Designing a minibinder against a bacterial DUF1579 family protein

The chemical problem at this site was how to cover a mixed surface. Aromatic and aliphatic side chains lay beside proline-rich loops, charged groups and exposed backbone, and burying a polar group generally costs energy unless it finds a partner. The target was a bacterial DUF1579 family protein, possibly just one domain of it, and the binder was 65 residues long. All the structures and binding outcomes here came from computation, not measurement.

Target sequence: MDFEDWKEKLIGEWQGNTELYLEPPPKPGIASASKLSVAPVAGGSFIEINYDWTHEGEAQAGLLLVGYDEENAASAAWVDSFHMSSKVMPFTGTAVEGGATLLGSYEAPPGPDWGWRIVIRPLSANEFQIVMHNISPEGQEDLAVQAQYTRG

Starting binder: MRRRRRRRRILEIEEESRDGNRITVIVVDEDGDRWRMVYELEDGELTLVWVFWIWRFKDRDERRR

In silico complex, binder last:
Amino acid sequence: MDFEDWKEKLIGEWQGNTELYLEPPPKPGIASASKLSVAPVAGGSFIEINYDWTHEGEAQAGLLLVGYDEENAASAAWVDSFHMSSKVMPFTGTAVEGGATLLGSYEAPPGPDWGWRIVIRPLSANEFQIVMHNISPEGQEDLAVQAQYTRG
Amino acid sequence: MRRRRRRRRILEIEEESRDGNRITVIVVDEDGDRWRMVYELEDGELTLVWVFWIWRFKDRDERRR
């Protein structure tokens, strides 16, 4: 995948909604409106995905910094006022057609580390998706965040 | 057996609720971080099916101003 083509498809202003899952299905997600912007940073070597959302009447915000290399390897850093508060979560992954699949981990009590997957999926020139999964130490993935955006 | 002594220590349980076979607890660990933990009870056994870092709840007093 060509990072310039991928980057060009995402750069700009977006609006939509995000659903937060506080536990695995069948419990439904909690929806809120979200605005999102994508801009090139660090001389164009990275993109910055900056977004807002709301939980229980409180404003929330997050930032995902993403870079790709020429071999489709991806790296990212994620912060969010709700999920990781004051800590930066690093990710590595790969380009998929039109987007990225990113994997990170976090220390949780009790027991082994848990995983977190972020998938960034451009769907068209005017629509893209961010999907996140919580991954148990045994490898069970459950939807944690599902966000859908349209350009504007 | 000895799971408590090694990895991460929970200092207190702030909240506990139940919905069917799911038990949700909010805990505070030794570093002061808060976690939402969801267990499923099946055949007398609890399985941790969800962990969620909720550090943000430490700032709830700021929202009351």
């Amino acid at each position: 995948m060509d990072f310039e083509d991928w980057k060009e498809k995402l750069i700009g202003e977006w609006q939509g909604n995000t659903e937060l899952y506080l536990e695995p299905p069948p419990k439904p997600g909690i929806a809120s409106a979200s605005k999102l912007s994508v801009a090139p940073v660090a001389g164009g070597s990275f993109i910055e995905i900056n977004y807002d959302w709301t939980h229980e009447g409180e404003a929330q915000a997050g930032l995902l910094l993403v870079g790709y290399d020429e071999e489709n390897a991806a790296s990212a850093a994620w912060v969010d006022s709700f999920h990781m508060s004051s800590k930066v979560m690093p990710f590595t992954g790969t380009a998929v057609e039109g987007g990225a699949t990113l994997l990170g981990s976090y220390e949780a009590p009790p027991g082994p580390d848990w995983g977190w997957r972020i998938v960034i999926r451009p769907l068209s020139a005017n629509e893209f998706q961010i999907v996140m999964h919580n991954i148990s130490p045994e490898g069970q993935e459950d939807l944690a965040v599902q966000a859908q955006y349209t350009r504007g | 057996m000895r799971r408590r002594r090694r990895r991460r220590r929970i200092l207190e349980i702030e909240e506990e609720s139940r919905d069917g076979n799911r038990i949700t607890v909010i805990v505070v660990d030794e570093d002061g971080d808060r976690w939402r933990m969801v267990y499923e009870l099946e055949d007398g056994e609890l399985t941790l099916v969800w962990v969620f870092w909720i550090w943000r709840f430490k700032d709830r007093d700021e929202r009351r101003r």

A script chose the substitutions, always in the binder. Each candidate was built on the incumbent, meaning the best design so far, and compared with it.

The first candidate combined Val49 to Trp, Phe52 to Tyr and Arg56 to Thr. Phe52 had packed against the target's Leu20, Leu22, Phe82, His83 and Trp116, while Val49 only grazed the surface and Arg56 had no stable partner. Together, the substitutions compromised predicted affinity. No reliable pose emerged, so a hydroxyl in a greasy pocket and crowding at position 49 were only possible explanations.

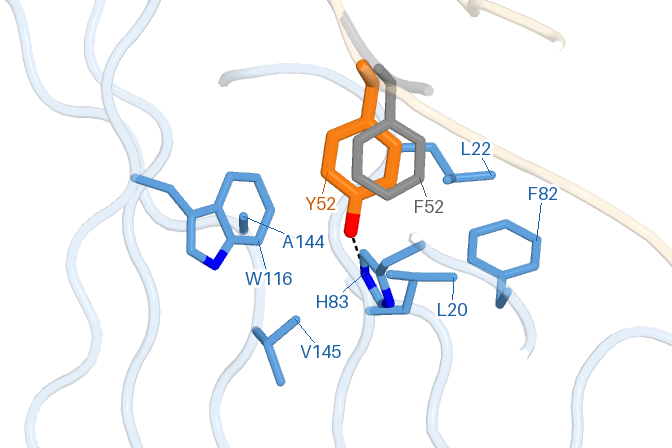
Phe52 to Tyr near Leu20, Leu22, Phe82, His83 and Trp116, with the old side chain gray, the new one orange and target residues blue. In every panel, a dashed line is a polar contact in that particular model; the discussion ignores those that don't recur across predictions.

Next came Trp55 to Pro, at a loop position that had rested on the target's Ser85. The way I read it, this was a gain for predicted binding, and it became the incumbent. Pro55 packed against the target's Phe82 instead. Proline suits an aromatic face and restricts the backbone, so it may have both supplied a better contact and steadied the loop.

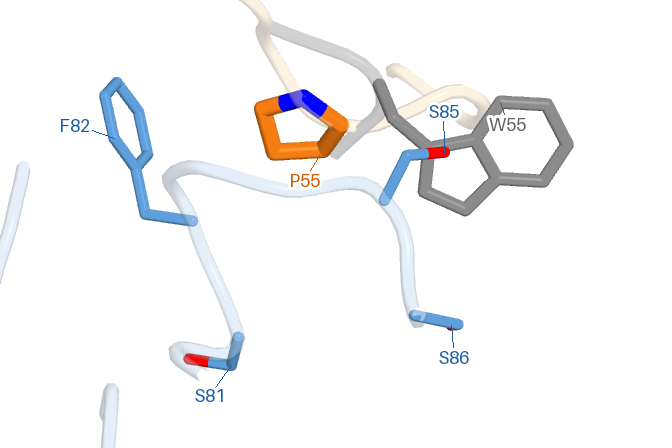
Trp55 to Pro beside the target's Ser81, Phe82 and Ser85.

The third candidate carried Arg4 to Gln, Arg22 to Pro, Arg36 to Glu and Trp50 to Tyr. Arg4 had no lasting contact, both other arginines formed salt bridges with the target's Glu23, and Trp50 spread across target residues including Leu22, Pro24 and Ala144. With these, the binder was predicted to grip worse. Pro22 lost contact, and Glu36 put a negative charge beside Glu23, a plausible penalty. Tyr50 kept much of the packing and hydrogen-bonded to the target backbone at Tyr21 and Leu143.

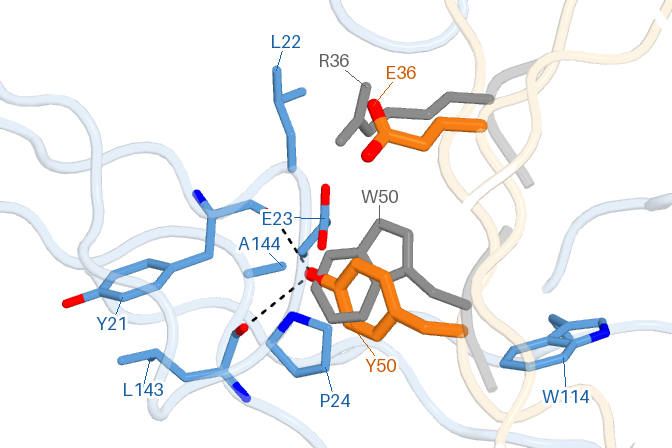
Trp50 to Tyr and Arg36 to Glu near the target's Tyr21, Leu22, Glu23 and Pro24.

Another candidate joined Arg22 to Asn, Met37 to Ile, Val38 to Lys and Pro55 to His. Arg22 and Val38 had engaged the target's Glu23, Met37 its Pro110, and Pro55 its Phe82. The change badly hurt predicted binding. There was no trustworthy pose to inspect, and disturbing several patches at once left the blame unassigned.

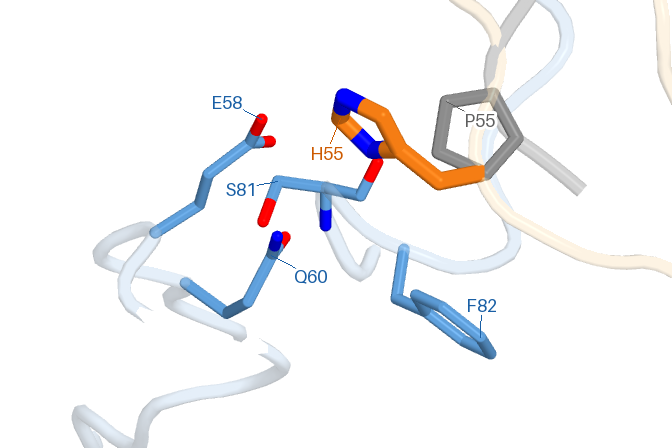
Pro55 to His near the target's Glu58, Gln60, Ser81 and Phe82.

Glu15 to Pro altered a residue in the binder's first strand that had no steady hold on the target. Introduced alone, it gave a lower computed affinity. Pro15 made no contact either, but elsewhere binder Asp33 lost its salt bridge to target Lys87, and binder Val51 its backbone hydrogen bond to target Tyr106. Proline lacks an amide hydrogen and may have distorted the supporting sheet.

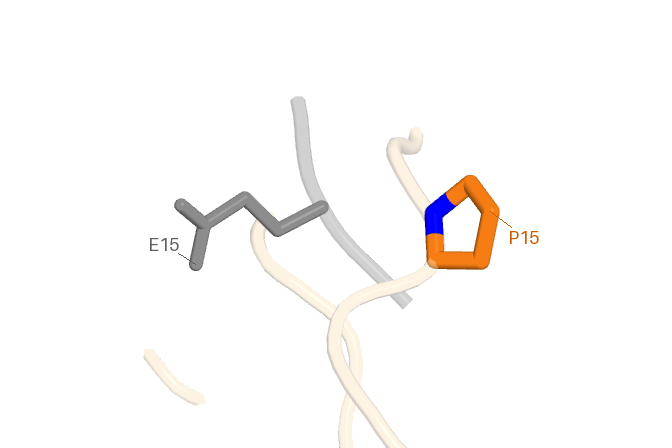
Glu15 to Pro, with the old binder laid onto the new pose and no target residue close enough to draw.

The sixth candidate brought Arg7 to Tyr, Arg8 to Gln, Asp19 to Ser and Ile54 to Phe. Arg7 had hydrogen-bonded to the backbone of the target's Gly111, Arg8 lay on its Pro109, Ile54 touched its Phe82, and Asp19 was unengaged. As I saw it, this was a loss for modelled binding. Phe54 additionally reached the target's Leu22, but Tyr7 and Gln8 let go, which may have outweighed the extra packing.

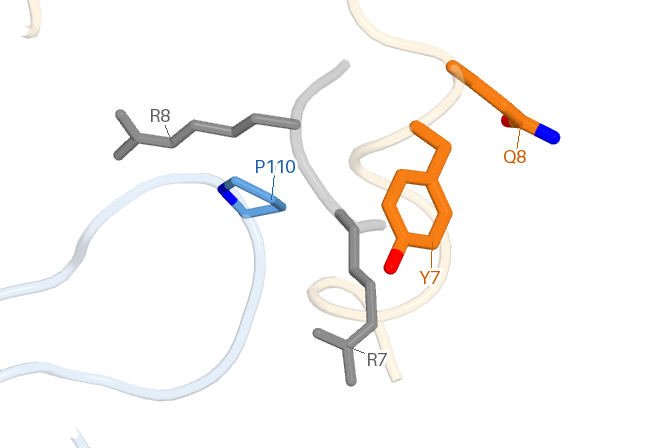
Arg8 to Gln and Arg7 to Tyr near the target's Pro110, with the old binder laid onto the new pose.

Then came Asp33 to Glu, Met37 to Lys, Val49 to Ala and Pro55 to Ile. Asp33 had paired with the target's Lys87, Met37 and Pro55 packed on its Pro110 and Phe82 respectively, and Val49 was marginal. This binder was expected to hold the target less well. Glu33 and Ile55 both shifted to target Ser85, Lys37 hydrogen-bonded to the target backbone at Pro109, and Ala49 stayed marginal. Giving up the salt bridge and the proline's aromatic contact was a possible cost.

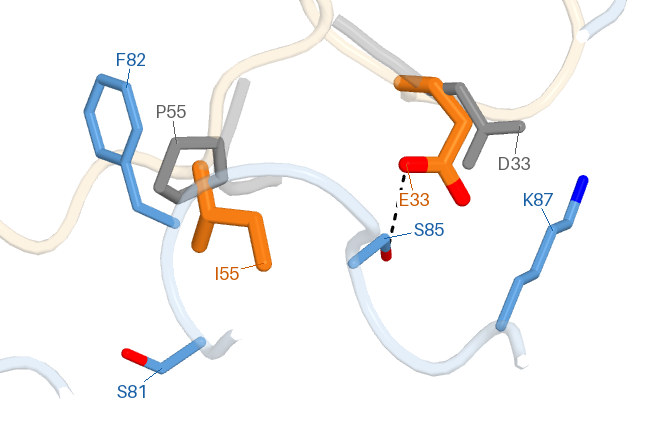
Pro55 to Ile and Asp33 to Glu near the target's Phe82, Ser85 and Lys87.

The eighth candidate combined Asp33 to Gly, Phe52 to Arg, Pro55 to Phe and Arg56 to Pro. On the target, these residues had respectively engaged Lys87, the pocket around Trp116, Phe82 and Ser85. The change hurt computed binding. Gly33 and Pro56 had no stable partners, and Phe55 only brushed the surface. Arg52 hydrogen-bonded to the target's His83 and Tyr21 backbone, but that may not have repaid placing a charge among nonpolar residues.

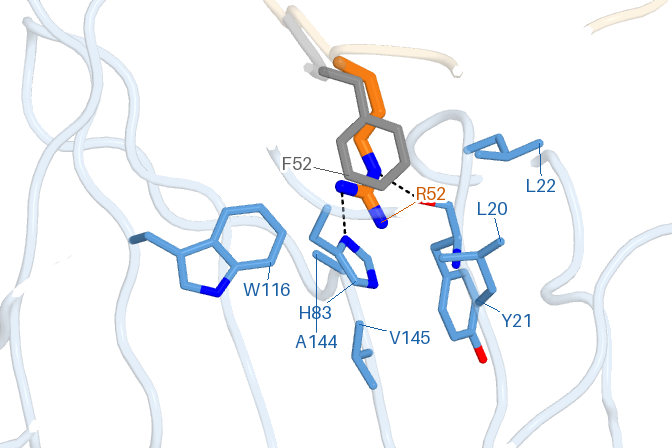
Phe52 to Arg among the target's Leu20, Tyr21, Leu22, His83 and Trp116.

Arg22 to Thr was tested alone. This second-strand arginine had formed a salt bridge with the target's Glu23, packed on its Pro24 and hydrogen-bonded to its backbone at Pro24 and Pro25. The substitution compromised predicted affinity. Thr22 kept none of those contacts, presumably being too short and uncharged to replace an arginine so heavily engaged in this pose.

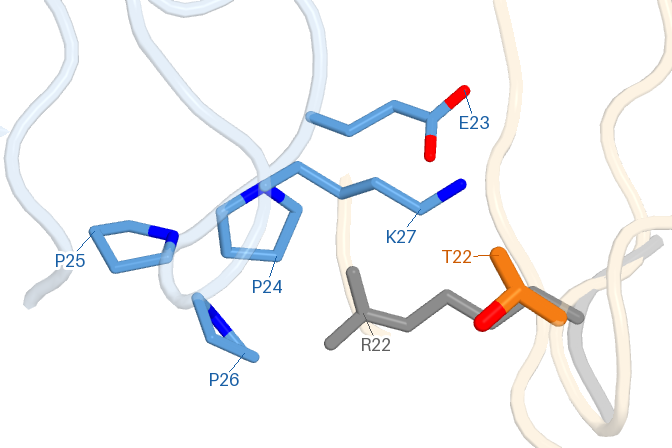
Arg22 to Thr beside the target's Glu23, Pro24 and Pro25.

The tenth candidate carried Glu14 to Leu, Arg36 to Val and Phe57 to Ser. Only Arg36 had held the target, through Leu22 and a salt bridge to Glu23. To my eye, this was a gain for predicted binding, and all three were carried forward. Val36 scarcely touched the target, and Leu14 and Ser57 stayed clear. Binder Thr24 now hydrogen-bonded to Glu23 as binder Arg22 released it, and binder Trp50 added packing on target Tyr21. The patch may have settled more comfortably, though no single substitution could be credited.

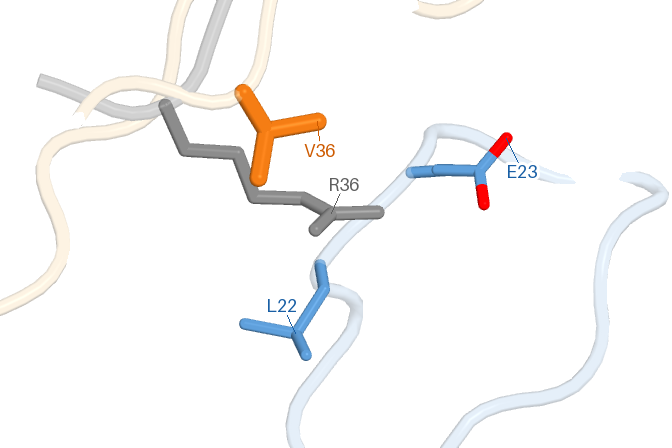
Arg36 to Val beside the target's Leu22 and Glu23.

Trp53 to Glu replaced a fourth-strand residue that had lain against the target's Met84 and Ser85. With it, the binder was modelled to grip about the same, and the incumbent stayed. Glu53 hydrogen-bonded to Ser85, while binder Phe52 lost its packing on target Trp116. The large ring was apparently dispensable at this partly polar spot.

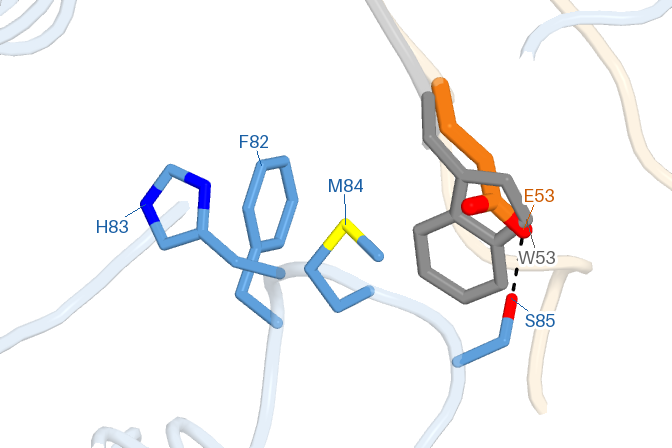
Trp53 to Glu near the target's Met84 and Ser85.

Arg5 to Gly removed a loop side chain that had only skimmed the target's Glu107. The change was neutral for predicted binding and was not kept. Gly5 had no lasting contact, and there had probably been little to lose.

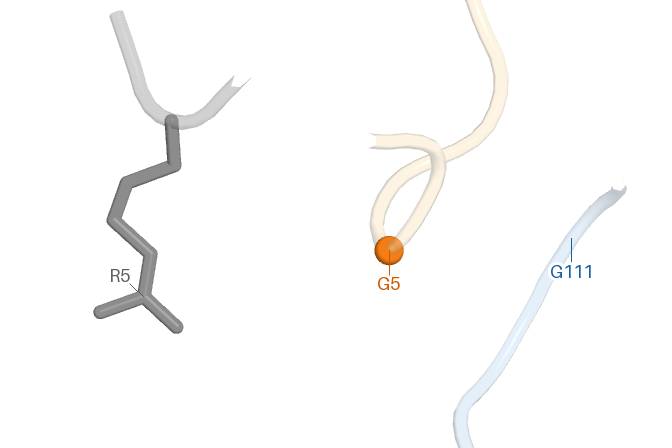
Arg5 to Gly near the target's Gly111, with the old binder laid onto the new pose.

Arg22 to Met revisited a residue that by now retained just its hydrogen bond to the target backbone at Pro25. Computed affinity was conserved, and the incumbent stood. Met22 did not engage the target. The contrast with threonine probably reflected context, since this arginine had already given up its salt bridge, although the two replacements also differed chemically.

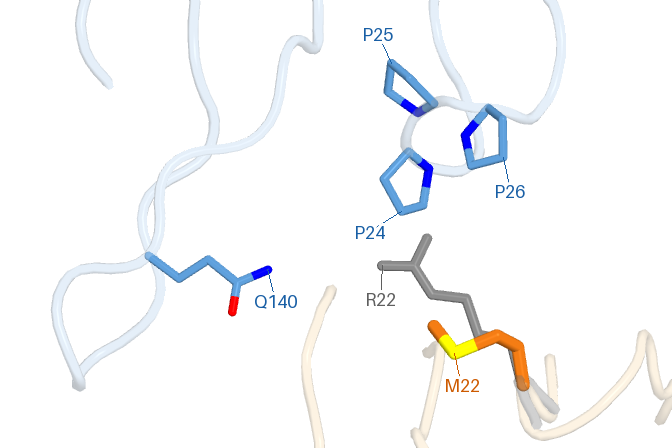
Arg22 to Met near the target's Pro24, Pro25 and Pro26.

The fourteenth candidate combined Thr24 to Val, Val49 to Ile and Val51 to Pro. Thr24 had hydrogen-bonded to the target's Glu23, and Val49 was peripheral. Val51 packed on the target's Tyr106, Ala108 and Trp114, with a backbone hydrogen bond to its Asn134. I read this as a non-event for predicted binding, and it was not adopted. Pro51 kept those contacts and added a backbone hydrogen bond to Tyr106, Ile49 stayed peripheral, and Val24 could only pack against Glu23. Gain and loss may have cancelled.

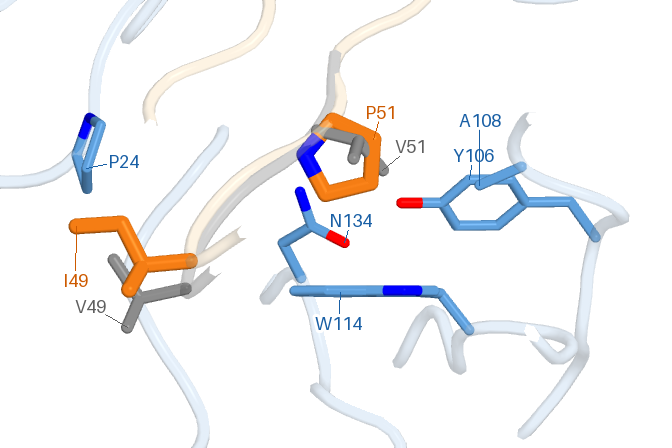
Val51 to Pro and Val49 to Ile near the target's Pro24, Tyr106, Trp114 and Asn134.

Val36 to Trp enlarged a third-strand residue that had been just within reach of the target's Leu22 and Glu23. With it, the binder was predicted to grip worse. Trp36 packed on Leu22 and hydrogen-bonded to its backbone, and binder Arg22 regained Glu23, but binder Thr24 lost Glu23 and binder Trp50 lost target Tyr21. This resembled the earlier Arg36 arrangement, suggesting that bulk here encouraged a less favorable fit.

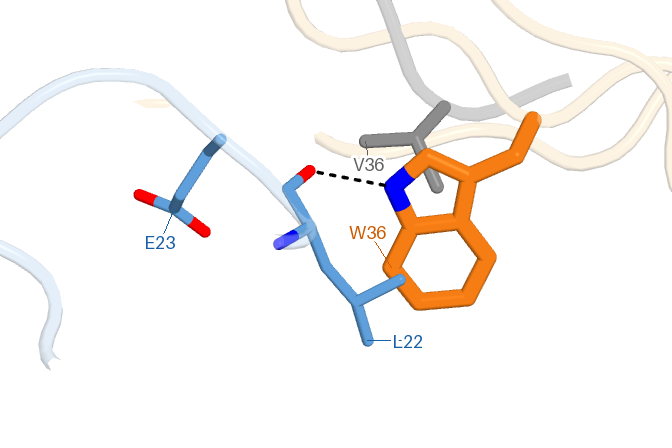
Val36 to Trp beside the target's Leu22 and Glu23.

Arg7 to Lys kept the charge of a residue that had packed on the target's Gly111 and hydrogen-bonded to its backbone. The change was neutral for modelled binding, so the arginine remained. Lys7 traded the hydrogen bond for a salt bridge with target Asp113, suggesting that either long cation could serve.

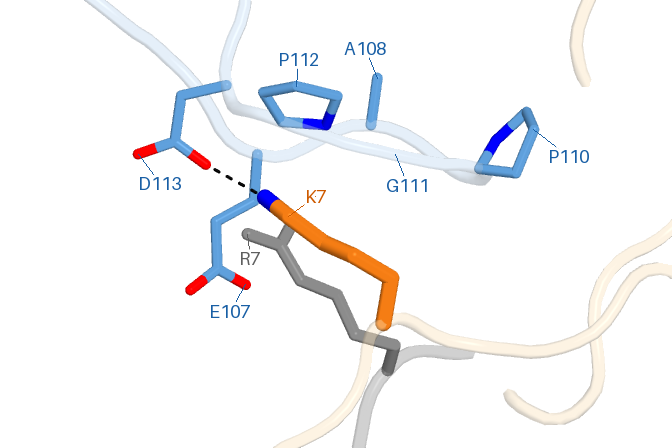
Arg7 to Lys near the target's Glu107, Gly111 and Asp113.

The seventeenth candidate joined Val49 to Ile, Val51 to Pro and Trp53 to Glu. Val49 had grazed the target's Trp114 and Asp142, Val51 sat against its Tyr106, Ala108 and Trp114, and Trp53 covered its Met84 and Ser85. Together they improved predicted affinity and gave a new incumbent. Pro51 again added the backbone hydrogen bond to Tyr106, Glu53 bonded to Ser85, and Ile49 remained marginal. All three had appeared in neutral candidates, so the benefit may have come from combining them or from retaining binder Thr24 this time.

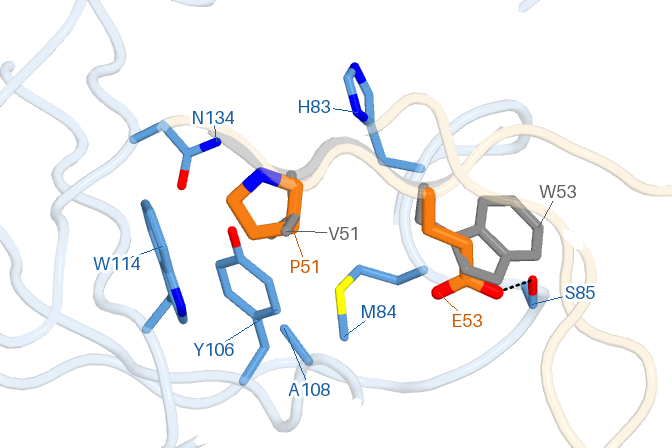
Val51 to Pro and Trp53 to Glu near the target's Met84, Ser85, Tyr106 and Trp114.

Next came Glu30 to Asn, Met37 to Asn, Phe52 to Met and Asp61 to Lys. Met37 had packed on the target's Pro109, Phe52 filled the pocket by its Trp116, and the two acids lacked stable contacts. The way I saw it, this was a gain for computed binding, and it became the incumbent. Asn37 hydrogen-bonded to the Pro109 backbone, Met52 retained only Trp116, and Asn30 and Lys61 stayed unengaged. Binder Arg8 gained packing on target Glu107 and Ala108, and binder Ile10 on target Pro110. A closer fit along that loop may have outweighed the reduced pocket contact.

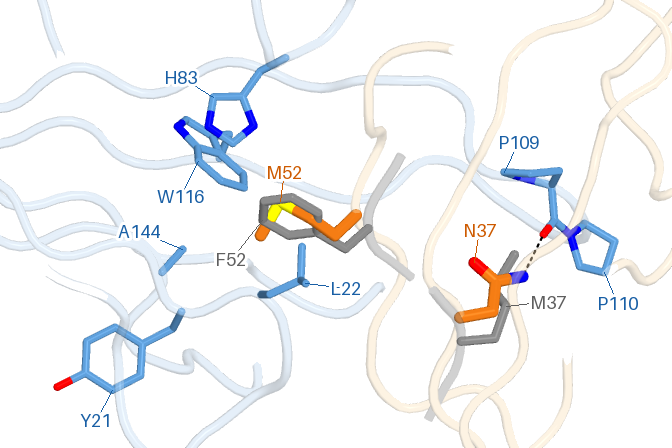
Phe52 to Met and Met37 to Asn near the target's Leu22, Pro109, Pro110 and Trp116.

Another candidate carried Arg7 to Phe, Arg8 to Lys, Pro51 to Gln and Lys58 to Glu. The arginines had held the target loop from Glu107 to Asp113, Pro51 packed on the target's Tyr106, Ala108 and Trp114, and Lys58 brushed the target's Glu58. With these, the binder was expected to grip less well. Phe7 lost the Asp113 salt bridge and the Gly111 backbone bond, though binder Arg5 picked up Asp113. Lys8 kept most contacts, Gln51 gained hydrogen bonds but lost packing on Tyr106, and position 58 disengaged. The losses at 7 and 51 seemed the likeliest causes.

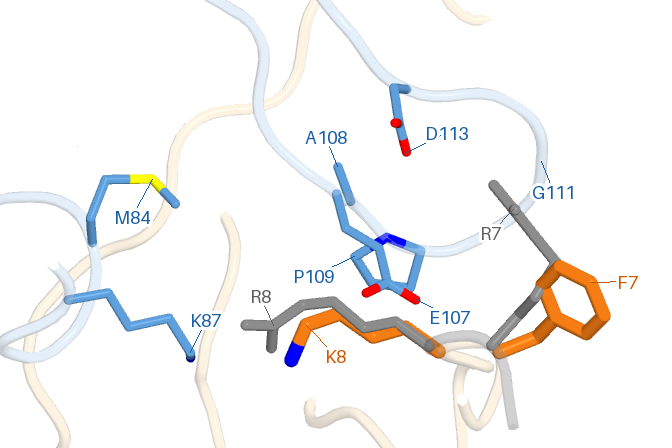
Arg8 to Lys and Arg7 to Phe near the target's Glu107, Pro109, Gly111 and Asp113.

The best design overall was the eighteenth candidate, which had a confidently modelled interface and was predicted to bind far better than the start.

Final binder: MRRRRRRRRILEILEESRDGNRITVIVVDNDGDRWVNVYELEDGELTLIWPMEIPRSKDRKERRR

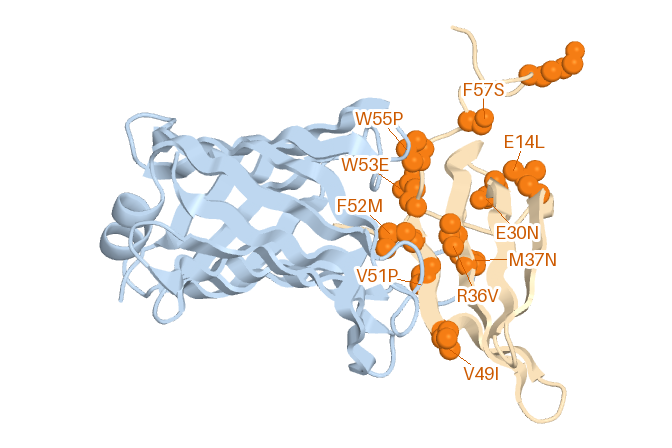
The whole final complex, with the target pale blue, the binder pale orange and side chains that differ from the start as orange spheres.

The predictions favored an interface centered on the binder's fourth strand. Trp50 supplied a broad aromatic surface against the target's Tyr21 to Pro24 and Asp142 to Ala144. Pro51 offered a compact ring to target Tyr106, Ala108 and Trp114, with backbone hydrogen bonds to Tyr106 and Asn134. Position 52 did best with a nonpolar side chain against target Trp116, while 53 tolerated a polar one. Proline at 55, against target Phe82, was the only substitution predicted to help on its own.

Around that core, the predictions favored long cations at binder positions 7 and 8, with Ile10, Trp35 and Asn37 also holding the target loop around Pro109. The best design kept Asp33 opposite target Lys87, Thr24 bonding to target Glu23, and a small side chain at 36. The things to avoid were bulk at 36, proline at 15, and shortening Arg22 while it carried a salt bridge. Aromatics at 7, an acid at 36 and tyrosine or arginine at 52 also looked unpromising, though they were only tested alongside other substitutions.